Scientist: Our target is a recombinase domain-containing protein from Gammaproteobacteria, possibly one domain of the full protein. Its sequence is: MTRTEHQQHRQHVLNLVYPLVKAGWKIPSYQKAVNYLNAKEIRTARGNPWTRKRLFRFLQNAGYSGLWGLKQLDIAPEIASK
The starting binder is a 72-residue minibinder, three helices joined by short loops: SLPQVVIDIATKAIPRMSNRELRRIARVFRRNIRALDRIIDDEGDDSDFVLMLHDMFQHLLDKAERKLRENQ

Predicted complex (target, then binder):
């Protein structure tokens, strides 16, 4: 996977998780978000199924305070180009 | 939820805090984050409760640190 493909994949994951976080009254649990991604057969960049810890660390590495951080955004998140 | 209540209170309180108070609460948030990282990484507890609590403290820390930068 090239660097561009990797960043596109990370953005794709954020594009799926962000609407899930914004759609409901309450922030979804990590398990619910994980179940959603796995049911859509979206894998990690390494090709693994999502786990709660993997999604948690993914969001931190993307620069957010987890699902709470996404919920607080008014604008859809974008992965930093650097 | 408890994290939302805490974050709502902090959103109102942080703008009125002195830099000394902000540094003090930031230290508390960092301590809790480090403890939770040990629970997650060393004990393997990735329960929704633990992860959401970590998210809460990280969000609180980010708010406090942003205010400190604005005050510079």
């Amino acid at each position: 996977m090239t660097r561009t493909e990797h960043q596109q994949h990370r953005q794709h994951v954020l594009n799926l998780v962000y609407p899930l976080v914004k759609a409901g009254w309450k922030i979804p649990s990590y398990q619910k978000a994980v179940n959603y991604l796995n049911a859509k057969e979206i894998r990690t960049a390494r090709g693994n199924p999502w786990t709660r810890k993997r999604l948690f660390r993914f969001l931190q590495n993307a620069g957010y305070s987890g699902l709470w951080g996404l919920k607080q955004l008014d604008i859809a998140p974008e992965i930093a180009s650097k | 939820s408890l994290p939302q209540v805490v974050i709502d209170i902090a959103t109102k309180a942080i703008p009125r805090m002195s830099n000394r108070e902000l540094r003090r609460i930031a230290r508390v948030f960092r301590r809790n984050i480090r403890a939770l990282d040990r629970i997650i990484d060393d004990e393997g507890d990735d329960s929704d409760f633990v992860l959401m609590l970590h998210d809460m403290f990280q969000h609180l820390l980010d708010k406090a640190e942003r205010k400190l930068r604005e005050n510079q």

Colleague: The site on the target is mostly helical. Y30 and Q31 sit in one helix, R52, K53, F56, R57 and Q60 in another, and L67, W68 and Q72 in a third. Loops add I27, P28, S29, S65 and G66. So there are aromatic rings at Y30, F56 and W68, and a positive patch at R52, K53 and R57. All the structures and outcomes we discuss are computational predictions, not measurements.

Scientist: How does the starting binder meet that surface?

Colleague: Helix 1 lays P3, Q4 and I7 against the target's W68. Helix 2 brings D37 and D41 to the positive patch, with I40 between them on K53 and F56. The loop residue D46 pairs with R52. Helix 3 does the most, with D48, L51, M52, H54, D55, Q58, H59 and D62 running from Y30 across to S65 and Q72.

Scientist: Take the start of helix 1. The first mutant is P3->I. The proline packs against the target's W68, and isoleucine is greasier. Does that matter?

Colleague: Hardly. The calculation puts it level with the starting design, which stays the incumbent, our running best. I3 makes no lasting contact with the target. The binder's M56 picks up packing on W68, while I7 loses its own, and D46 no longer packs on K53. One contact with W68 seems to stand in for another, which may be why the total barely moves.

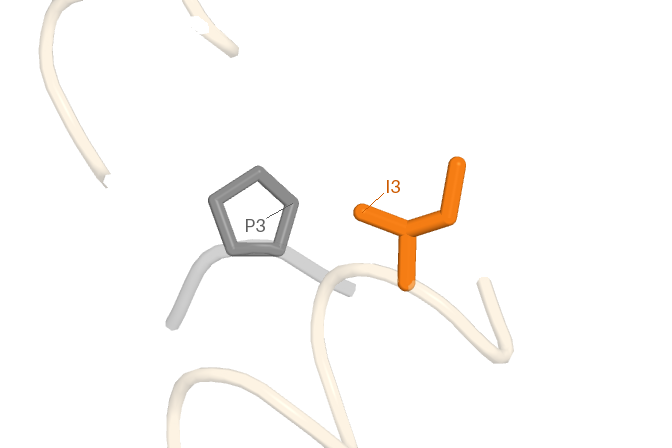
Close-up of P3->I, old side chain gray and new one orange, with the old binder laid onto the new pose; no target residue is close enough to be drawn. These views use one predicted model apiece and draw its polar contacts as dashes; some don't hold up in repeat predictions, and the text doesn't count them.

Scientist: Now helix 2, with two swaps at once: I40->T + D41->W. In the incumbent, I40 packs on the target's K53 and F56, and D41 forms salt bridges with K53 and R57. What becomes of the pair?

Colleague: This mutant is predicted to bind far worse, so the incumbent holds. The model can't settle on how the binder sits, so there are no new contacts to read. The pair removes a greasy side chain and a negative charge facing two positive residues, and either loss could plausibly hurt. The mutant can't say which matters more.

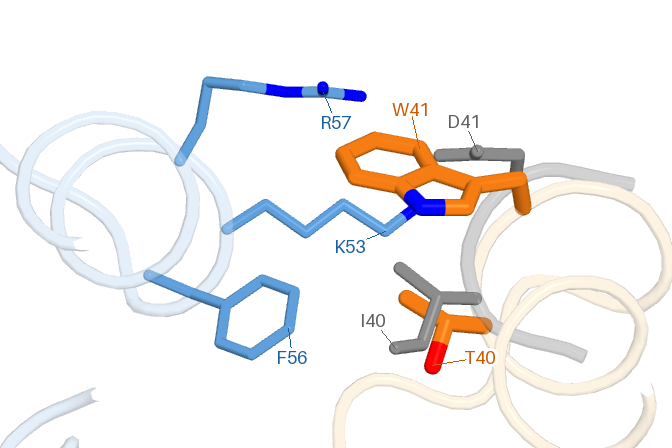
Close-up of I40->T + D41->W, with the target's K53, F56 and R57.

Scientist: Then try position 40 alone: I40->M. It stays greasy, and the isoleucine it replaces touches K53 and F56. Is methionine an even trade?

Colleague: No, it is strongly disfavored by the calculation, and the incumbent is unchanged. M40 still packs on F56 but loses K53, and the neighboring D46 stops packing on R52. Methionine is longer and more flexible than isoleucine, so it probably fills this spot less neatly.

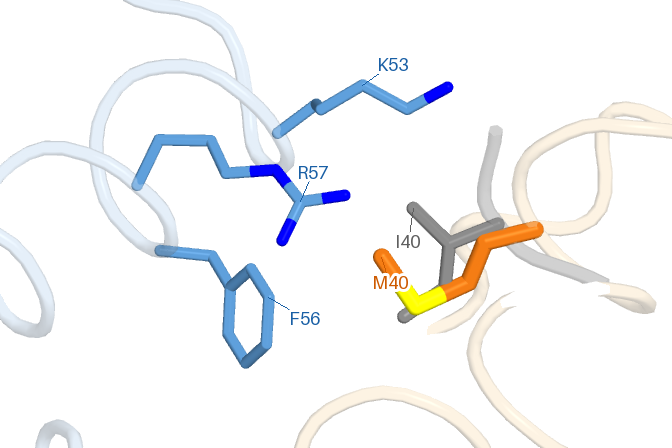
Close-up of I40->M, with the target's K53, F56 and R57.

Scientist: Next is another double mutant, D46->T + H54->M. D46, in the loop before helix 3, has a salt bridge to R52, a backbone hydrogen bond to the same residue, and packing on R52 and K53. H54, in helix 3, packs on F56. What happens when both change?

Colleague: The mutant is expected to reduce affinity, and the incumbent stays. T46 keeps only the backbone hydrogen bond to R52, while M54 still packs on F56. The backbones of I40, D41 and E43 gain hydrogen bonds to K53, but D41 loses its salt bridge there and D55 its packing on S65. Threonine has no charge to offer R52, a likely part of the cost, though the two swaps can't be separated.

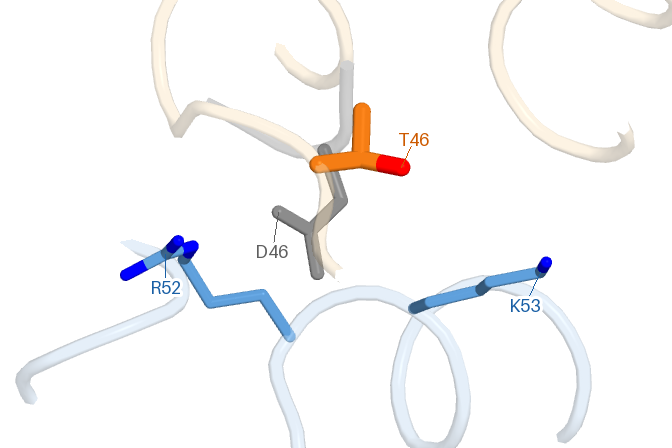
Close-up of D46->T, from the D46->T + H54->M mutant, with the target's R52 and K53.

Scientist: Back to position 3, this time P3->L. The proline still packs on W68 in the incumbent. Does leucine reach the ring where isoleucine doesn't?

Colleague: It doesn't, and predicted affinity is again about the same, so nothing is carried forward. L3 finds no steady partner on the target, and M56 again packs on W68. Two greasy replacements have now missed the ring, which suggests that extra grease at this end of helix 1 has little to hold on to.

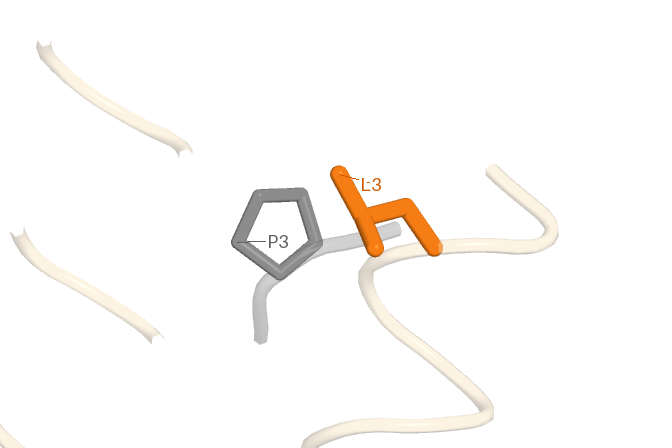
Close-up of P3->L, with the old binder laid onto the new pose; no target residue is close enough to be drawn.

Scientist: On to the middle of helix 3, with D55->H. This aspartate hydrogen-bonds to Y30 and packs on Y30, S65 and G66. Histidine can also hydrogen-bond. Is that enough?

Colleague: Apparently not. The mutant is predicted to bind far worse, and the incumbent stays. The model gives no trustworthy placement for the binder, so the contacts can't tell us why. A reasonable guess is size: histidine is bulkier than aspartate, and D55 sits close to several target residues at once.

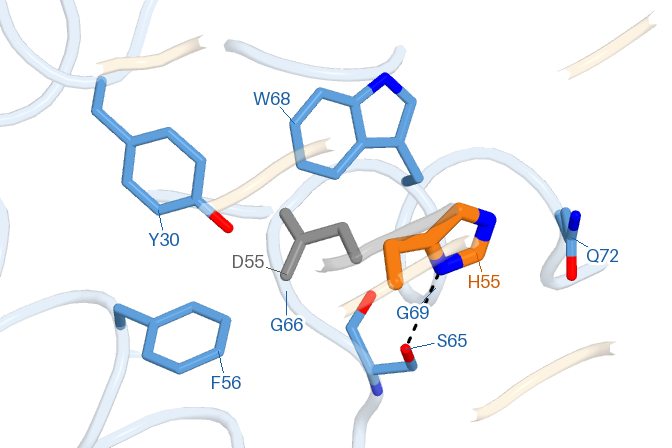
Close-up of D55->H, with the target's Y30, F56, S65, G66, W68, G69 and Q72.

Scientist: At the start of helix 3, the next mutant is D48->E. D48 packs on S29 and Y30, and its side chain hydrogen-bonds to the backbone of Y30 and Q31. The charge stays and the side chain grows by one carbon. Does the extra length help or get in the way?

Colleague: It helps: this swap is predicted to bind better, and D48->E joins the incumbent. E48 keeps every contact D48 had. Elsewhere D55 gains packing on F56, and M52 loses its packing on Y30. Perhaps the longer side chain reaches the same partners more comfortably, but the contact list alone doesn't explain the gain.

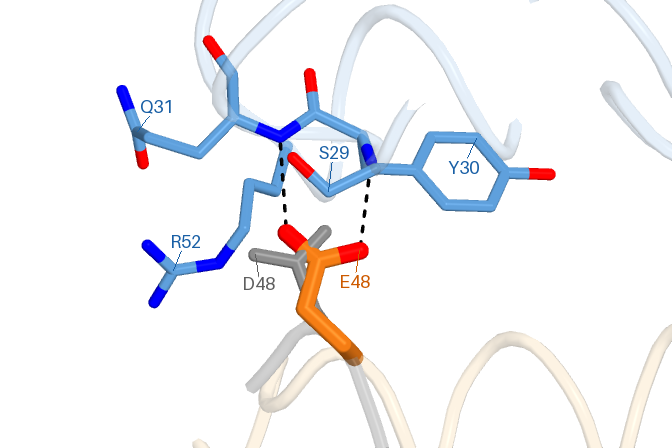
Close-up of D48->E, with the target's S29, Y30, Q31 and R52.

Scientist: So how much does the charge matter there? E48->R makes it positive. E48 now packs on S29 and Y30 and hydrogen-bonds to the backbone of Y30 and Q31.

Colleague: A great deal, it seems. Arginine is heavily disfavored by the calculation, and the incumbent keeps E48. No reliable pose comes out, so no new contacts can be named. The likeliest reason is the reversed charge, though arginine is also larger.

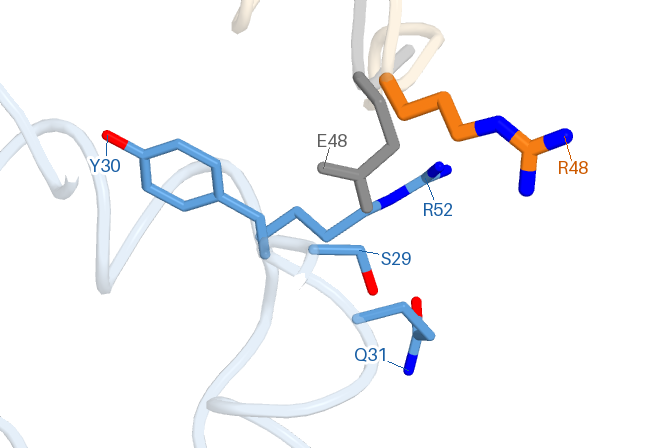
Close-up of E48->R, with the target's S29, Y30, Q31 and R52.

Scientist: Position 54 comes up alone now, as H54->W. In the incumbent the histidine packs on F56 and hydrogen-bonds to Q60. Tryptophan brings a bigger aromatic face to F56. Is that a gain?

Colleague: The prediction says the opposite: far weaker binding, with the incumbent unchanged. W54 packs on both F56 and Q60, but the hydrogen bond to Q60 is gone, and D55 no longer packs on F56. Tryptophan is probably too large here, pushing at its surroundings more than it adds.

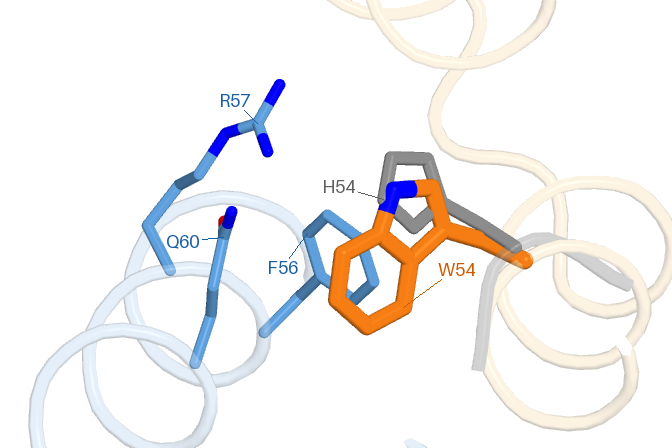
Close-up of H54->W, with the target's F56, R57 and Q60.

Scientist: Further along helix 3 is H59->D. The histidine packs on W68 in the incumbent. The swap gives up a ring for a small, charged side chain beside a tryptophan. Which way does that go?

Colleague: In its favor. It is expected to enhance affinity, and H59->D is carried forward alongside D48->E. D59 still packs on W68 and also hydrogen-bonds to it, while its backbone hydrogen-bonds to S65. M52 now packs on Y30 and W68, and D55 on G66. Q4 loses a hydrogen bond to W68. Aspartate is smaller and can hydrogen-bond, which may let the helix settle closer to W68.

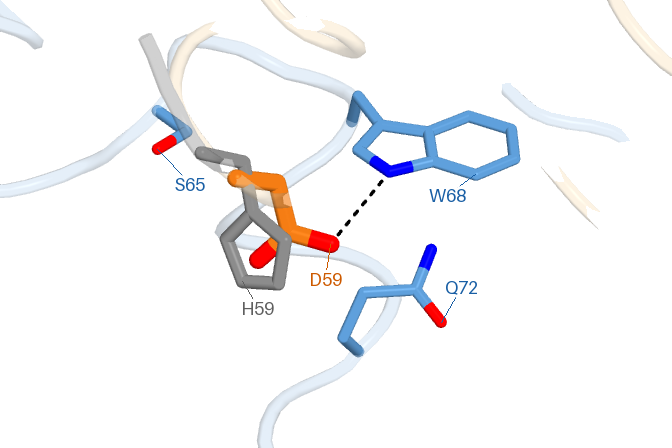
Close-up of H59->D, with the target's S65, W68 and Q72.

Scientist: Over in helix 1 is I7->L. I7 only grazes W68 in the current incumbent. Leucine is the same size with a different branching. Does it do better?

Colleague: It is predicted to bind worse, so I7 stays. Oddly, L7 packs on W68 more fully than I7 did. The loss shows up elsewhere: D55 gives up a hydrogen bond to the backbone of L67. The different shape of leucine may shift the binder slightly, but that link is a guess.

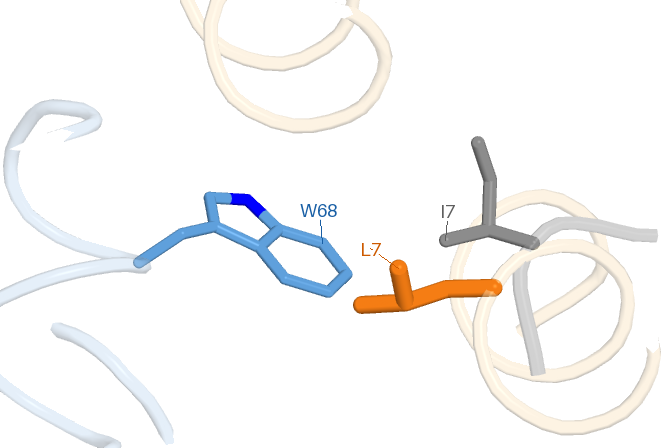
Close-up of I7->L, with the target's W68.

Scientist: Then one near the far end of helix 3: E65->R. E65 has no steady contact with the target, yet the swap reverses its charge. Does the target notice?

Colleague: Not visibly. Predicted affinity is about the same, and the incumbent stands. R65 touches nothing steadily either, so a flat result is what one would expect from a side chain away from the interface.

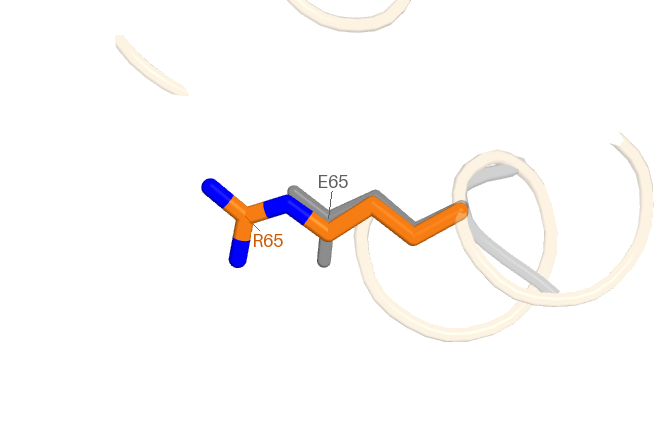
Close-up of E65->R; no target residue is close enough to be drawn.

Scientist: Position 48 again, with E48->Q. The glutamate packs on S29 and Y30 and hydrogen-bonds to the backbone of Y30 and Q31. Glutamine is nearly the same shape without the charge, so this looks like a clean test.

Colleague: It is, and the mutant is predicted to bind far worse; E48 stays. The binder settles in a different pose, where Q48 hydrogen-bonds to Y30 and to the backbone of S65, L67 and W68, and packs on F56 and G66. That is plenty of contact, but in another place. Since size hardly changes, the negative charge is probably what this position needs.

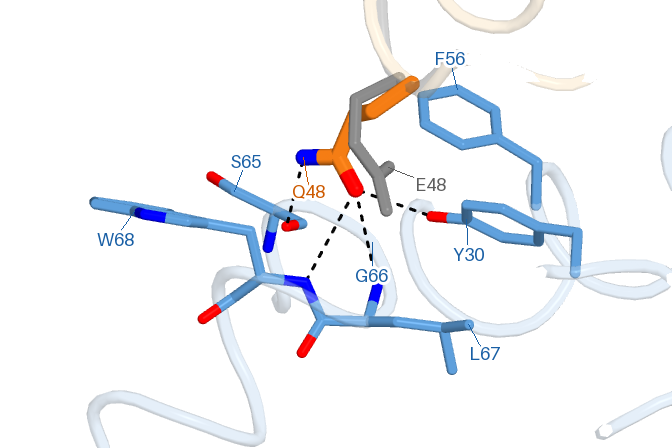
Close-up of E48->Q, with the old binder laid onto the new pose and the target's Y30, F56, S65, G66, L67 and W68.

Scientist: Now a pair far apart in sequence: K12->T + D62->N. K12, in helix 1, has no steady contact with the target. D62, late in helix 3, hydrogen-bonds to S65. Each swap removes a charge. What does the calculation make of them together?

Colleague: It favors them. The mutant is predicted to bind better, and both swaps join D48->E and H59->D in the incumbent. T12 still touches nothing steadily, and N62 keeps the hydrogen bond to S65. What changes is helix 1, where P3 and V6 now pack on W68. The contacts don't show how the swaps bring that about, and neither can be given the credit alone.

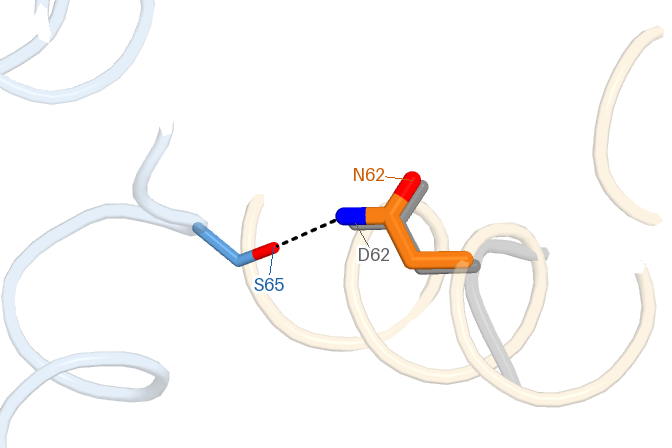
Close-up of D62->N, from the K12->T + D62->N mutant, with the target's S65.

Scientist: Back to the positive patch with D41->L + M56->R. D41 makes salt bridges to K53 and R57, and M56, in helix 3, packs on W68. How does the binder take both swaps?

Colleague: Badly: the predicted loss is large, and the incumbent is kept. L41 makes only a glancing contact with K53, while R56 still packs on W68. P3, V6 and I7 all lose their packing on W68. Leucine can't pair with K53 or R57, so the lost charge is a likely contributor, but the share due to M56->R is unknown.

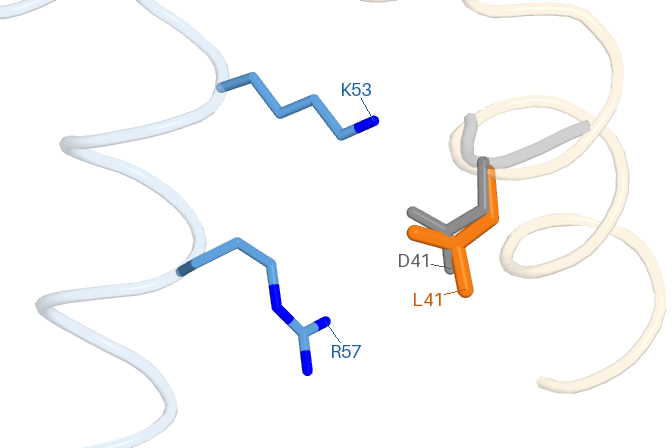
Close-up of D41->L, from the D41->L + M56->R mutant, with the target's K53 and R57.

Scientist: Position 40 once more, as I40->V. Isoleucine packs on K53 and F56, and valine is one carbon shorter. Does it behave like methionine?

Colleague: Not at all: the calculation sees next to no difference, and the incumbent keeps isoleucine. V40 holds on to K53 but lets go of F56, and D55 loses F56 as well. D46 gains packing on R52. Valine is compact and branched like isoleucine, which may be why it is tolerated where the longer methionine isn't.

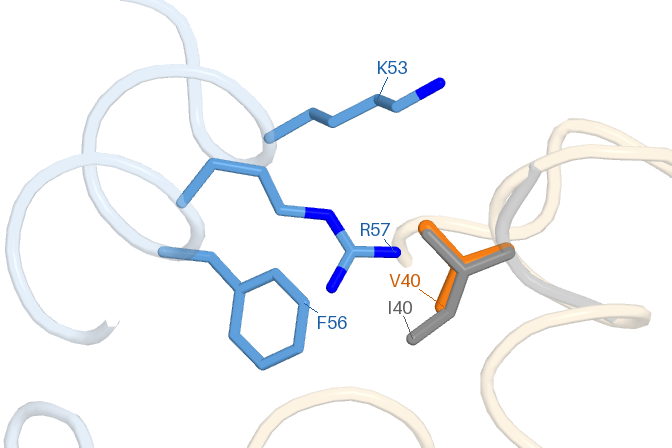
Close-up of I40->V, with the target's K53, F56 and R57.

Scientist: And H54->E? The histidine packs on F56, and glutamate would put a negative charge there.

Colleague: That is predicted to bind far worse, so H54 remains. The model offers no dependable pose, so the contacts say little. A charged, non-aromatic side chain is probably a poor partner for the ring of F56.

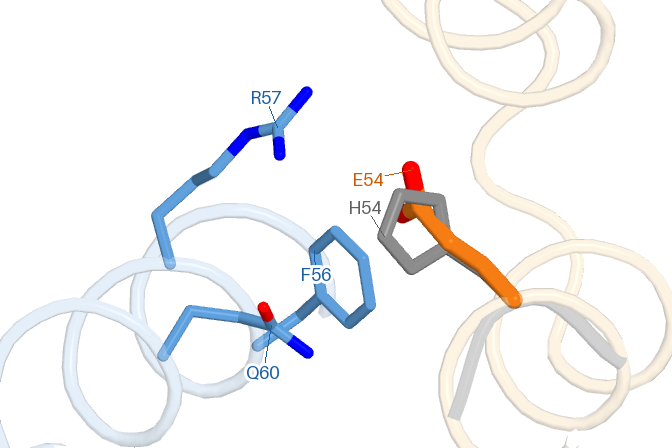
Close-up of H54->E, laid onto the earlier design's pose, with the target's F56, R57 and Q60.

Scientist: Next, D46->S + Q58->L. D46 has its salt bridge and backbone hydrogen bond to R52, and Q58, in helix 3, packs on S65. What do these two do?

Colleague: Together they are expected to reduce affinity sharply, and the incumbent survives. The binder shifts. S46 ends up brushing K26 and I27, L58 packs on F56, and P3, V6 and I7 all come away from W68. Serine can't replace the salt bridge to R52, and a greasy leucine may favor the shifted position, but the pair doesn't divide the blame.

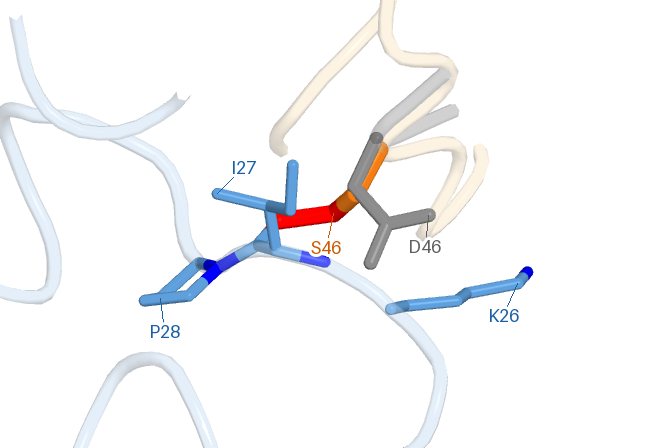
Close-up of D46->S, from the D46->S + Q58->L mutant, with the old binder laid onto the new pose and the target's K26, I27 and P28.

Scientist: Where does that leave us?

Colleague: That was the last mutant, so the incumbent is the final design. It carries D48->E, H59->D, K12->T and D62->N, and is predicted to bind far better than the start, with a confidently modelled interface. Its sequence is: SLPQVVIDIATTAIPRMSNRELRRIARVFRRNIRALDRIIDDEGDDSEFVLMLHDMFQDLLNKAERKLRENQ

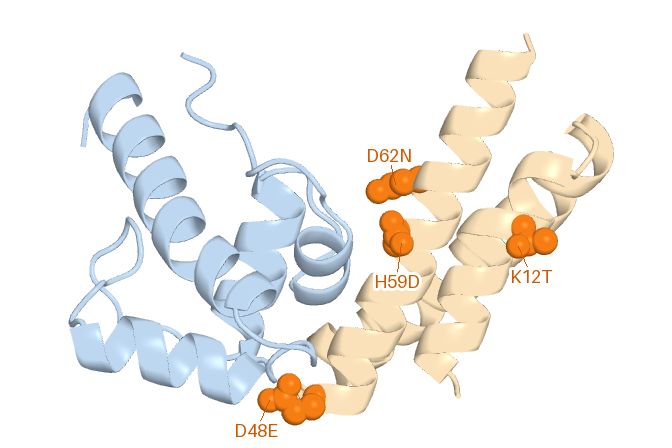
The whole final complex, target pale blue and binder pale orange, with the side chains that differ from the start shown as orange spheres.

Scientist: So what does this target want from a binder?

Colleague: The predictions favor negative charge in two places. One is position 48, beside Y30 and Q31, where glutamate beats aspartate and both glutamine and arginine fare far worse. The other is the patch of R52, K53 and R57, served by D37, D41 and D46. Every mutant that drops the charge at 41 or 46 does worse, but each carries a second swap, and D37 is never tested.

Scientist: And the greasy and aromatic parts?

Colleague: Between K53 and F56, position 40 favors a compact, branched side chain: isoleucine or valine, not methionine. Against F56, histidine at 54 is the best of those tried. Tryptophan and glutamate are both much worse, and methionine was tested only alongside D46->T. Around W68, the predictions favor I7 over leucine and aspartate over histidine at 59, while position 3 is indifferent to added grease. D55, close to Y30, S65 and G66, should not become histidine. L51 and M52 pack well in the model but were never varied.

Scientist: What should one avoid, then?

Colleague: Going by the predictions, reversing or removing the charge at 48, putting bulk at 54 or 55, and counting contacts as if they were affinity. Several mutants gain contacts and are still predicted to bind worse. As for K12->T and D62->N, they are favored as a pair, and which one matters remains open.